# Tuning an antibody interface against an archaeal glycogen-binding domain protein

The starting design is an antibody Fv of 226 residues, whose heavy-chain and light-chain loops rest on a patch of strands and neighboring loops in the target. That target is an AMP-activated protein kinase glycogen-binding domain-containing protein from a Thermoplasmatota archaeon.

Target sequence: MGRKGYKMKEDTVVFILEDHLDADEVFVVGNFMGWESGEKDWRMELVDGHWELEVEKDRLSGGFDEFTFVVDGEWLDADKDAENVNYCAGHGYRYVIE

Starting design: VH: QVQLVQSGAEVKKPGSSVKVSCKASGGSFYDAYTSWVRQAPGQGLEWMGGIVLKYDATNYAQKFQGRVTITADESTSTAYMELSSLRSEDTAVYYCARTDLKTRALAFWGQGTLVTVSS VL: DIQMTQSPSSLSASVGDRVTITCRASQSVYKFLNWYQQKPGKAPKLLIYAASKLQSGVPSRFSGSGSGTDFTLTISSLQPEDFATYYCQQDYTKYITFGQGTKVEIK

Structure prediction before any mutation:
Amino acid sequence: MGRKGYKMKEDTVVFILEDHLDADEVFVVGNFMGWESGEKDWRMELVDGHWELEVEKDRLSGGFDEFTFVVDGEWLDADKDAENVNYCAGHGYRYVIE
Amino acid sequence: QVQLVQSGAEVKKPGSSVKVSCKASGGSFYDAYTSWVRQAPGQGLEWMGGIVLKYDATNYAQKFQGRVTITADESTSTAYMELSSLRSEDTAVYYCARTDLKTRALAFWGQGTLVTVSS
Amino acid sequence: DIQMTQSPSSLSASVGDRVTITCRASQSVYKFLNWYQQKPGKAPKLLIYAASKLQSGVPSRFSGSGSGTDFTLTISSLQPEDFATYYCQQDYTKYITFGQGTKVEIK
Repeated sequence: MGRKGYKMKEDTVVFILEDHLDADEVFVVGNFMGWESGEKDWRMELVDGHWELEVEKDRLSGGFDEFTFVVDGEWLDADKDAENVNYCAGHGYRYVIE
Repeated sequence: QVQLVQSGAEVKKPGSSVKVSCKASGGSFYDAYTSWVRQAPGQGLEWMGGIVLKYDATNYAQKFQGRVTITADESTSTAYMELSSLRSEDTAVYYCARTDLKTRALAFWGQGTLVTVSS
Repeated sequence: DIQMTQSPSSLSASVGDRVTITCRASQSVYKFLNWYQQKPGKAPKLLIYAASKLQSGVPSRFSGSGSGTDFTLTISSLQPEDFATYYCQQDYTKYITFGQGTKVEIK
């Protein structure tokens, strides 16, 4: 059991989804971008067996952040067994960035 | 088509408990969030809590924490809400409501169960 | 808990009128805001989800707008069957909360 969904670098955050490799498109959605689905700047790329998107840390809110992935238009629940998840009624689990 | 059918009206004495059932047909019971919402006579809607089996998650409104127990039985597609230590102000219609997986809003509602608490 | 405050508490209007109901959240709920209609003796009915999206089977005279803390439900041309109480509801957090309701009465 560990942290999932992202990796923190010195000046950037890399969002990572390790499954749904047969999807046509994957997006990141979170509080830091208003939870808007299908935003071009938040579209992930399939790289070496996983989906990823690297963004500058200043794209985040600077506080408590939550996010998940939208896979072919369907909102994905965060892995409930991950260390960094928060459950929200009706909308499932979200990943948390400290 | 999703249908939610609740158990019948109940008359209870103060200090007792009531358990209301909500049987679902159609749609996916396992994945859906089922909420319990009550409405006292002439009053607004008050969320009590909810459950979803897929995530093993049960949430309770702070006001009801310690008095309400929400459970679900996948084999019968039935959710339950039990409210203990009843008081006269618990007299209300109790609704179950279920999220639609596409909209994530409470799109499906039971017919309501009147619970009357009187001495 | 996020408090949801509706205005007005009640209103009277004529058939054909444009009706506007507002809902204010005590903190941002982004677009996690739903609207419900309830007629006497009936369960609530979902009208609008995600602040502005029309639920299937709901007449197009109903619309929702807003994000963050301020939201509006609009009925563009009030019909006799729209006599009801309307509730906003947030589902951003694990603690769902409803507004206190707005009763719409037809003159």

Every structure and every effect on binding described here comes from computation rather than experiment. Residues are numbered sequentially along each chain, not by an antibody scheme.

The heavy chain gathers around target Y87, which meets heavy-chain Y33 of CDR-H1 and V52, Y55, A57 and N59 of CDR-H2. The light chain covers target W35 with Y30 and F32 of CDR-L1 and Y92 of CDR-L3. The chains converge on target H91, which touches heavy-chain R104 of CDR-H3 and light-chain F32 and D91. Each candidate is built from the current lead, the best design so far, initially this one.

## The surfaces around target Y87 and W35

The first candidate is heavy-chain Y55G + light-chain K94L. The tyrosine hydrogen-bonds to target D77 and lies against D77, Y87 and Y93, while the CDR-L3 lysine only grazes target Y87, C88 and A89. One would expect this variant to bind more weakly than the current lead. The leucine settles against target Y87 and the glycine backbone hydrogen-bonds to target Y93, but the D77 bond disappears, as does one from heavy-chain R104 to target G90. The gains probably cannot repay the loss of a whole aromatic side chain.

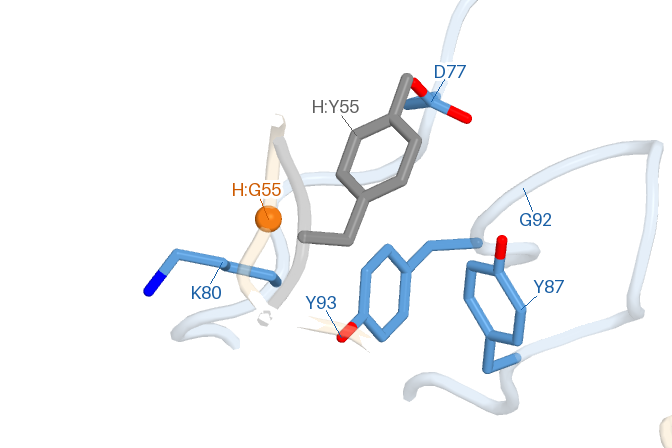
Heavy-chain Y55G is shown near target D77, Y87 and Y93, with the old side chain gray, the new residue orange and the target's residues blue. Only one of the repeated predictions is pictured each time, with dashes for its possible hydrogen bonds; the discussion ignores those that don't recur across predictions.

Heavy-chain Y33F + light-chain Y92I changes two tyrosines. The first rests on target Y87, A89 and G90; the second meets target W35 and R94 and makes a backbone hydrogen bond with R94. Relative to the current lead, the pair is predicted to strongly disfavor complex formation. No reliable bound arrangement emerges, so contacts cannot show whether the lost heavy-chain hydroxyl or the lost light-chain ring matters more.

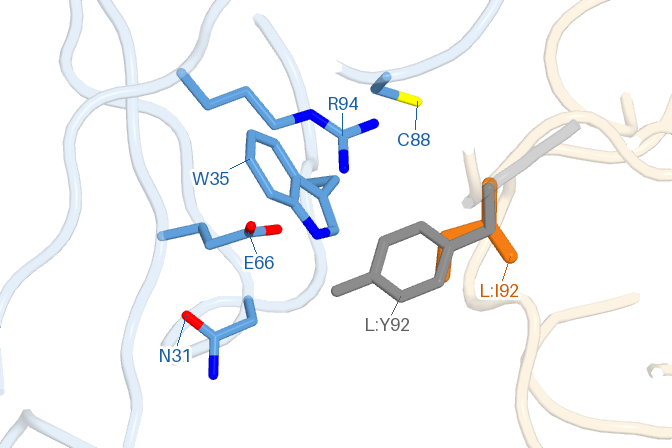
Light-chain Y92I appears beside target W35, E66 and R94.

In light-chain Y30L + D91G, the original tyrosine covers target loop residues N31, G34 and W35, and the aspartate hydrogen-bonds to target H91. Incorporating both substitutions is expected to reduce affinity sharply. The variant cannot be placed with confidence, perhaps because the smaller residues withdraw support from two parts of the site at once.

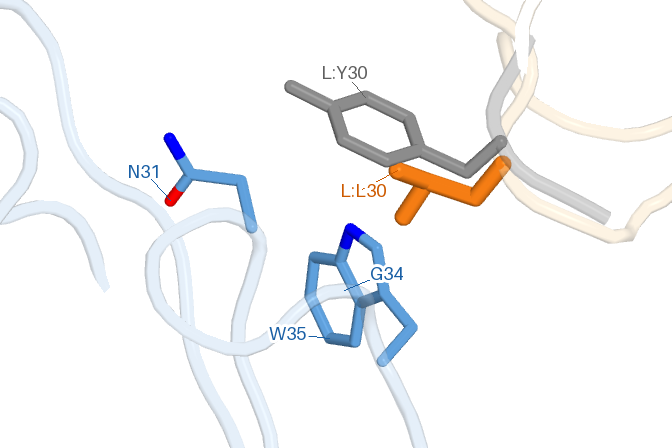
Light-chain Y30L is laid onto the lead's pose near target N31, G34 and W35.

Light-chain F32E + D91E alters the phenylalanine that touches target W35 and H91, along with the aspartate bonded to that histidine. If these substitutions are applied, predicted binding falls steeply. The bound geometry is uncertain, but a carboxylate is plausibly a poor replacement for a nonpolar ring beside two aromatic side chains.

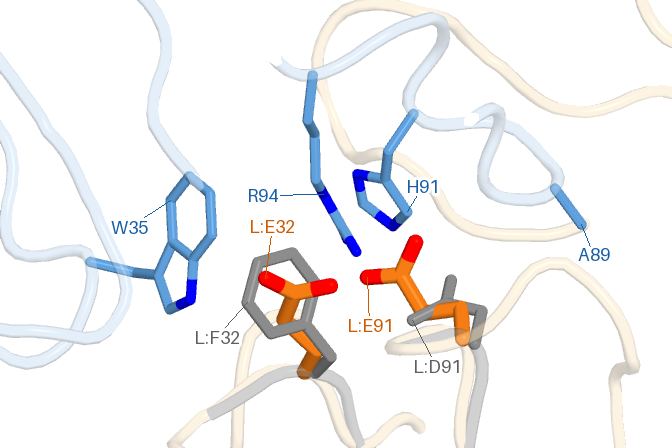
Light-chain F32E + D91E is laid onto the lead's pose by target W35, A89, H91 and R94.

Heavy-chain Y55F + light-chain Y92W removes the hydroxyl from the tyrosine bonded to target D77 and enlarges the ring against target W35 and R94. The computed verdict is strongly unfavorable. With no dependable complex to inspect, neither substitution can be singled out, although keeping both positions aromatic is evidently not enough.

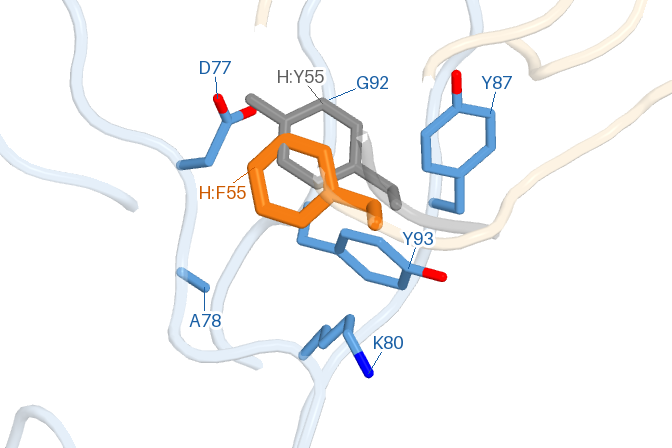
Heavy-chain Y55F is drawn with target D77, Y87 and Y93.

Light-chain F32H + I96V changes the ring beside target W35 and H91 and shortens the CDR-L3 isoleucine that touches target A89. Against the target, this variant performs far worse than the current lead in the predictions. Its placement is unresolved; a smaller, more polar ring and a shorter aliphatic group may both loosen the packing.

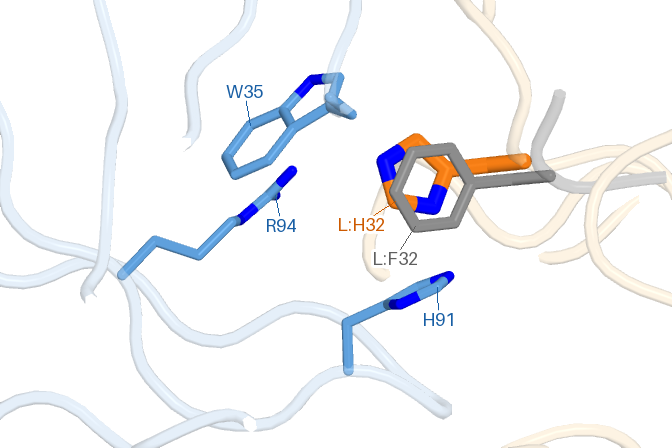
Light-chain F32H is shown with target W35, H91 and R94.

## CDR-H2 and the neighbors of target H91

Heavy-chain Y55Q replaces only the tyrosine that contacts target D77, Y87 and Y93. One would expect this variant to bind more tightly than the current lead. Glutamine keeps the hydrogen bond to D77, still lies against Y87 and Y93, and adds a backbone hydrogen bond with Y93. Unlike glycine, it seems long and polar enough to do the tyrosine's work. This candidate becomes the current lead.

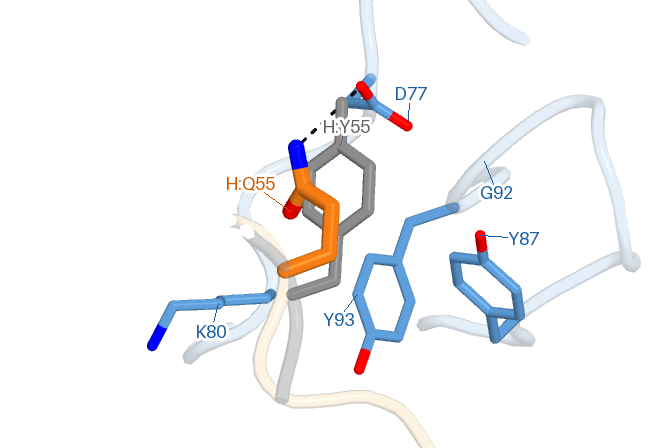
Heavy-chain Y55Q appears among target D77, Y87 and Y93.

Heavy-chain V52W + light-chain F32S enlarges a valine resting on target Y87 and shrinks the phenylalanine against target W35 and H91. Relative to the current lead, the modelled pair strongly disfavors complex formation. No trustworthy pose results. Crowding by tryptophan, a gap left by serine, or both could be responsible.

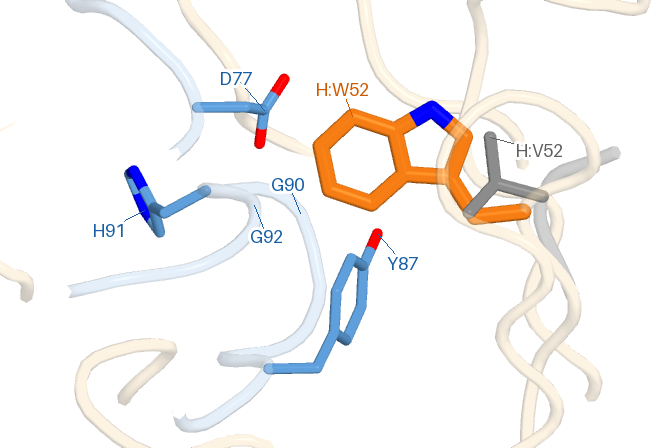
Heavy-chain V52W is laid onto the lead's pose near target D77, Y87 and G90.

Light-chain D91H exchanges the aspartate that hydrogen-bonds to target H91. Incorporating it is predicted to reduce affinity. The new histidine loses that bond and merely brushes target A89. Heavy-chain R104 also loses its bond to the target G90 backbone, though the heavy chain gains contacts with target W75, K80 and Y87. A short carboxylate appears to suit the target's imidazole better than a second imidazole does.

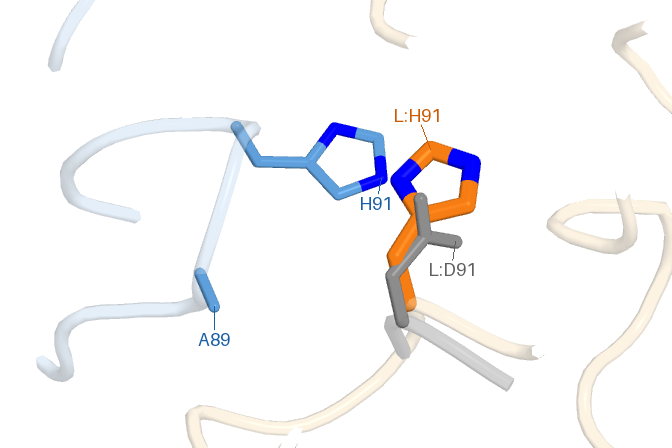
Light-chain D91H is drawn beside target A89 and H91.

In heavy-chain Y33L + R104K, the outgoing tyrosine touches target Y87, A89 and G90, while the arginine touches target H91 and hydrogen-bonds to the G90 backbone. If both substitutions are applied, predicted binding goes up. Leucine retains contact with G90, and lysine with H91, without the backbone bond. New hydrogen bonds join heavy-chain Q55 to target Y87 and light-chain Y92 to target E66, and Y87 now meets heavy-chain N59 instead of V52. The smaller side chains may let the Fv seat itself better, though neither can be credited alone. Both join Y55Q in the current lead.

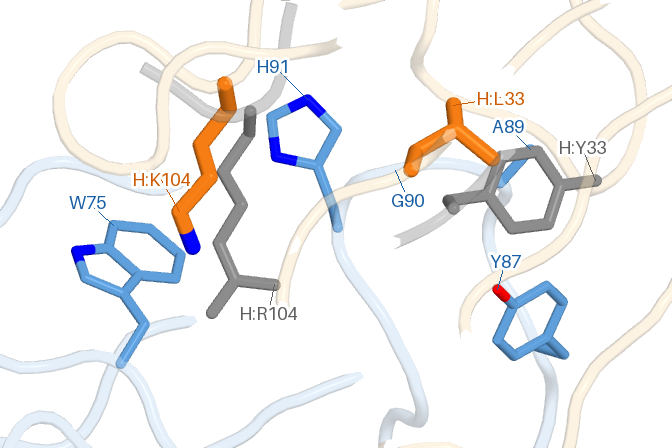
Heavy-chain Y33L + R104K is shown with target Y87, A89, G90 and H91.

Heavy-chain Q55Y + N59T restores the original tyrosine and changes the asparagine resting on target Y87. The outgoing glutamine hydrogen-bonds to target D77 and Y87 and, through the backbone, to Y93. The computed verdict is favorable. Tyrosine keeps the D77 bond and spreads over target Y87, G92 and Y93, while threonine scarcely reaches Y87. Heavy-chain K54 gains a salt bridge to target D77, and light-chain K94 settles on target Y87 and C88, although light-chain I96 leaves target A89. Since glutamine was preferred earlier, the value of tyrosine may depend on its neighbors, or threonine may supply the gain. The current lead now carries heavy-chain Y33L + N59T + R104K.

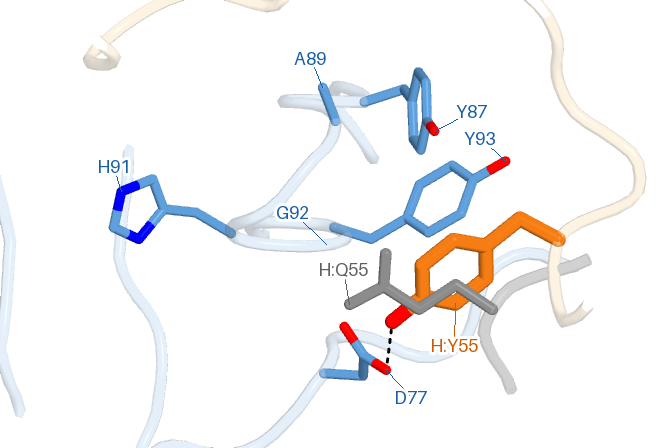
Heavy-chain Q55Y appears with target D77, Y87, G92 and Y93.

## The light-chain loops and adjoining CDR-H3

Light-chain Y30L + Y92W replaces the tyrosine over target N31, G34 and W35, and the one that touches target W35 and R94 and now bonds to E66. Against the target, the modelled variant performs far worse than the current lead. It has no well-defined bound position, possibly because two supports of W35 change shape together.

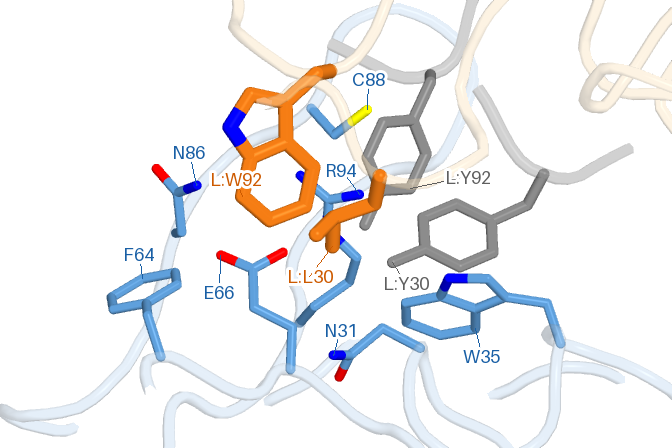
Light-chain Y30L + Y92W is drawn with target N31, W35, E66 and R94.

Light-chain Y30R + Y92F changes the same two tyrosines around target W35, making one charged and removing the other's hydroxyl. One would expect much weaker binding than with the current lead. The contacts cannot be read reliably, but arginine may cover the target loop poorly, and phenylalanine has no group with which to hydrogen-bond to target E66.

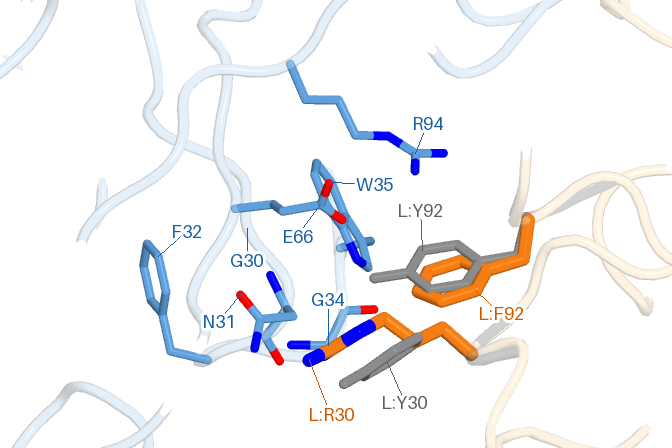
Light-chain Y30R + Y92F is laid onto the lead's pose by target N31, W35, E66 and R94.

Heavy-chain K104F + light-chain K94E replaces one lysine against target H91 and another against target Y87 and C88. Relative to the current lead, the pair is predicted to disfavor complex formation. Phenylalanine still meets H91, whereas glutamate only skims target Y87, C88 and A89. That lost packing may contribute, but the phenylalanine could carry a cost too.

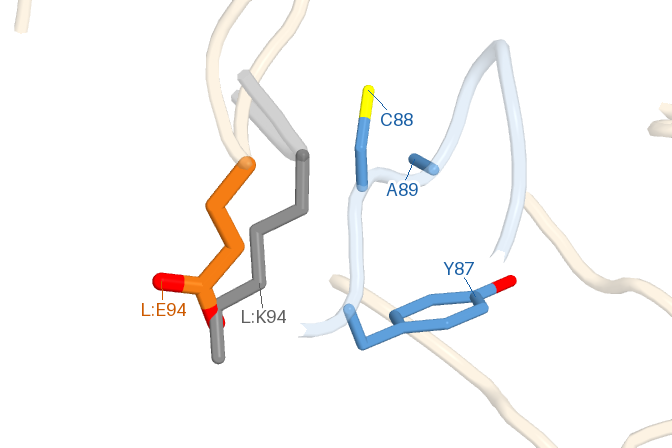
Light-chain K94E is shown beside target Y87, C88 and A89.

Light-chain F32Y adds a hydroxyl to the ring touching target W35 and H91. Incorporating it is expected to reduce affinity. Both contacts persist, while light-chain I96 regains target A89 and light-chain K94 loses target C88. These shifts do not clearly explain the result; the site may simply accommodate a polar ring tip poorly.

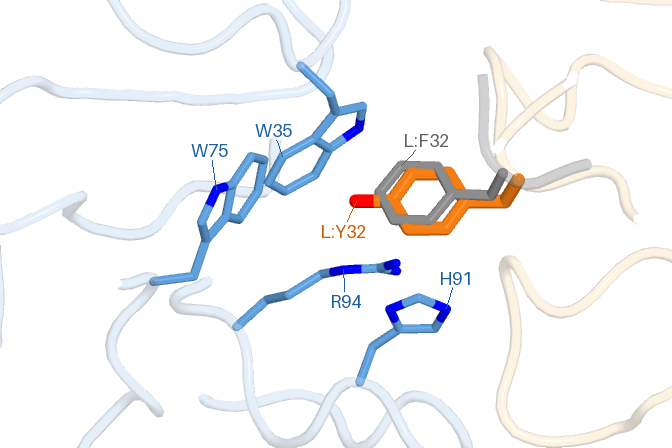
Light-chain F32Y appears with target W35, W75, H91 and R94.

Heavy-chain K104F + light-chain Y92F changes the lysine on target H91 and the tyrosine engaging target W35, E66 and R94. If both are applied, predicted binding goes down. Heavy-chain F104 keeps the H91 contact, and light-chain F92 keeps its packing and backbone bond with R94 but loses E66 and W35. This suggests a role for the hydroxyl, although the accompanying K104F prevents a clean assignment.

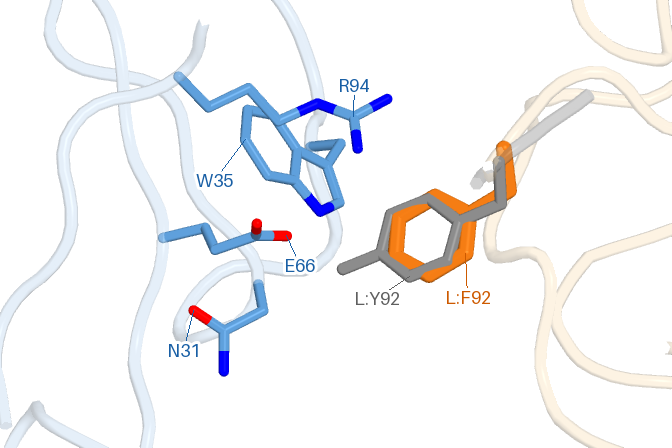
Light-chain Y92F is drawn near target W35, E66 and R94.

Light-chain F32G removes the side chain that lies against target W35 and H91. The computed verdict is strongly unfavorable. No convincing complex is found, and because this substitution stands alone, it suggests that the ring is a central support of the interface.

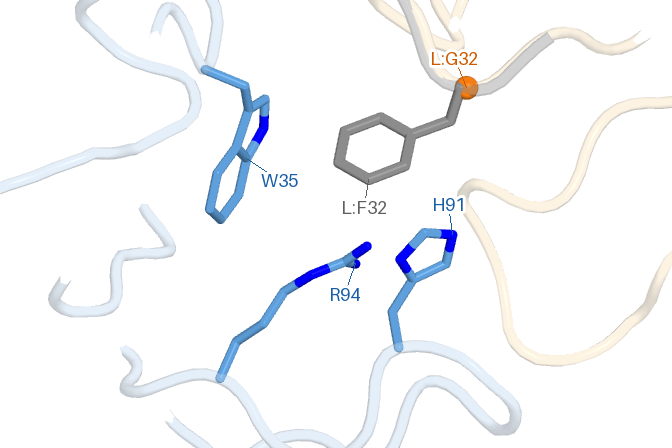
Light-chain F32G is laid onto the lead's pose near target W35, H91 and R94.

Light-chain F32Y + Y92D adds a hydroxyl to the ring by target W35 and H91 and replaces the tyrosine contacting target W35, E66 and R94. Against the target, this variant is predicted to perform far worse than the current lead. Its bound geometry remains uncertain. F32Y alone costs less, so the aspartate probably adds to the damage by removing a ring and bringing negative charge near E66.

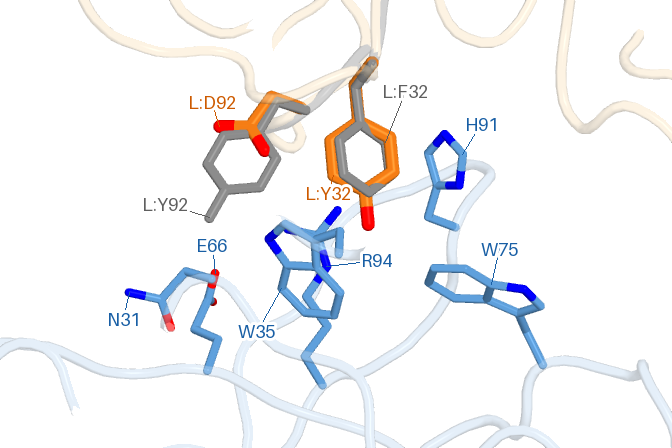
Light-chain F32Y + Y92D is laid onto the lead's pose by target W35, E66, H91 and R94.

## The interface as a whole

The best design overall carries heavy-chain Y33L + N59T + R104K and an unchanged light chain. Its interface is modelled with confidence, and its predicted binding is far better than that of the starting design.

Final design: VH: QVQLVQSGAEVKKPGSSVKVSCKASGGSFYDALTSWVRQAPGQGLEWMGGIVLKYDATTYAQKFQGRVTITADESTSTAYMELSSLRSEDTAVYYCARTDLKTKALAFWGQGTLVTVSS VL: DIQMTQSPSSLSASVGDRVTITCRASQSVYKFLNWYQQKPGKAPKLLIYAASKLQSGVPSRFSGSGSGTDFTLTISSLQPEDFATYYCQQDYTKYITFGQGTKVEIK

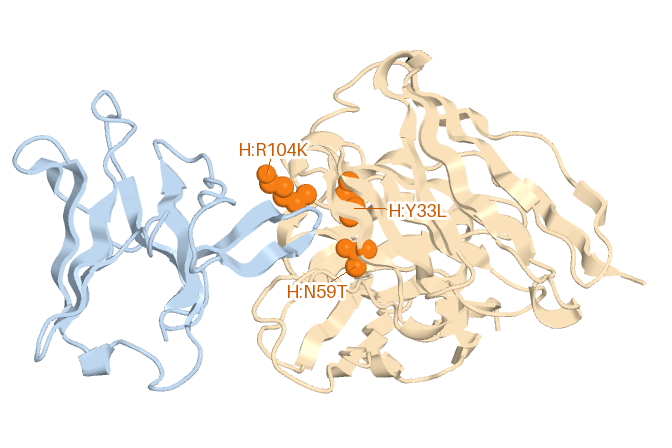
The final complex is shown with the target pale blue, the binder pale orange and the side chains that differ from the start as orange spheres.

The predictions favor an aromatic light-chain surface around target W35 and H91. The clearest requirement is phenylalanine at light-chain position 32, where even tyrosine is a step down. Light-chain D91 supplies a short acidic partner for target H91. Tyrosines are also favored at light-chain positions 30 and 92, the latter reaching target E66 and R94, though the evidence for both comes only from paired substitutions.

The heavy chain allows more freedom. At its position 55, the predictions favor a side chain that both hydrogen-bonds to target D77 and covers Y87: glutamine in the starting context, or tyrosine alongside heavy-chain L33, T59 and K104. Leucine at heavy-chain position 33 and lysine at 104 are favored as a pair over target A89, G90 and H91. In the final model, heavy-chain K54 and light-chain K31 add salt bridges to target D77 and E36, respectively, and light-chain K94 lies along target Y87 and C88.

The changes to avoid, on these predictions, are cutting contact residues back to glycine, introducing acidic residues at light-chain positions 32, 92 or 94, and reshaping the rings around target W35.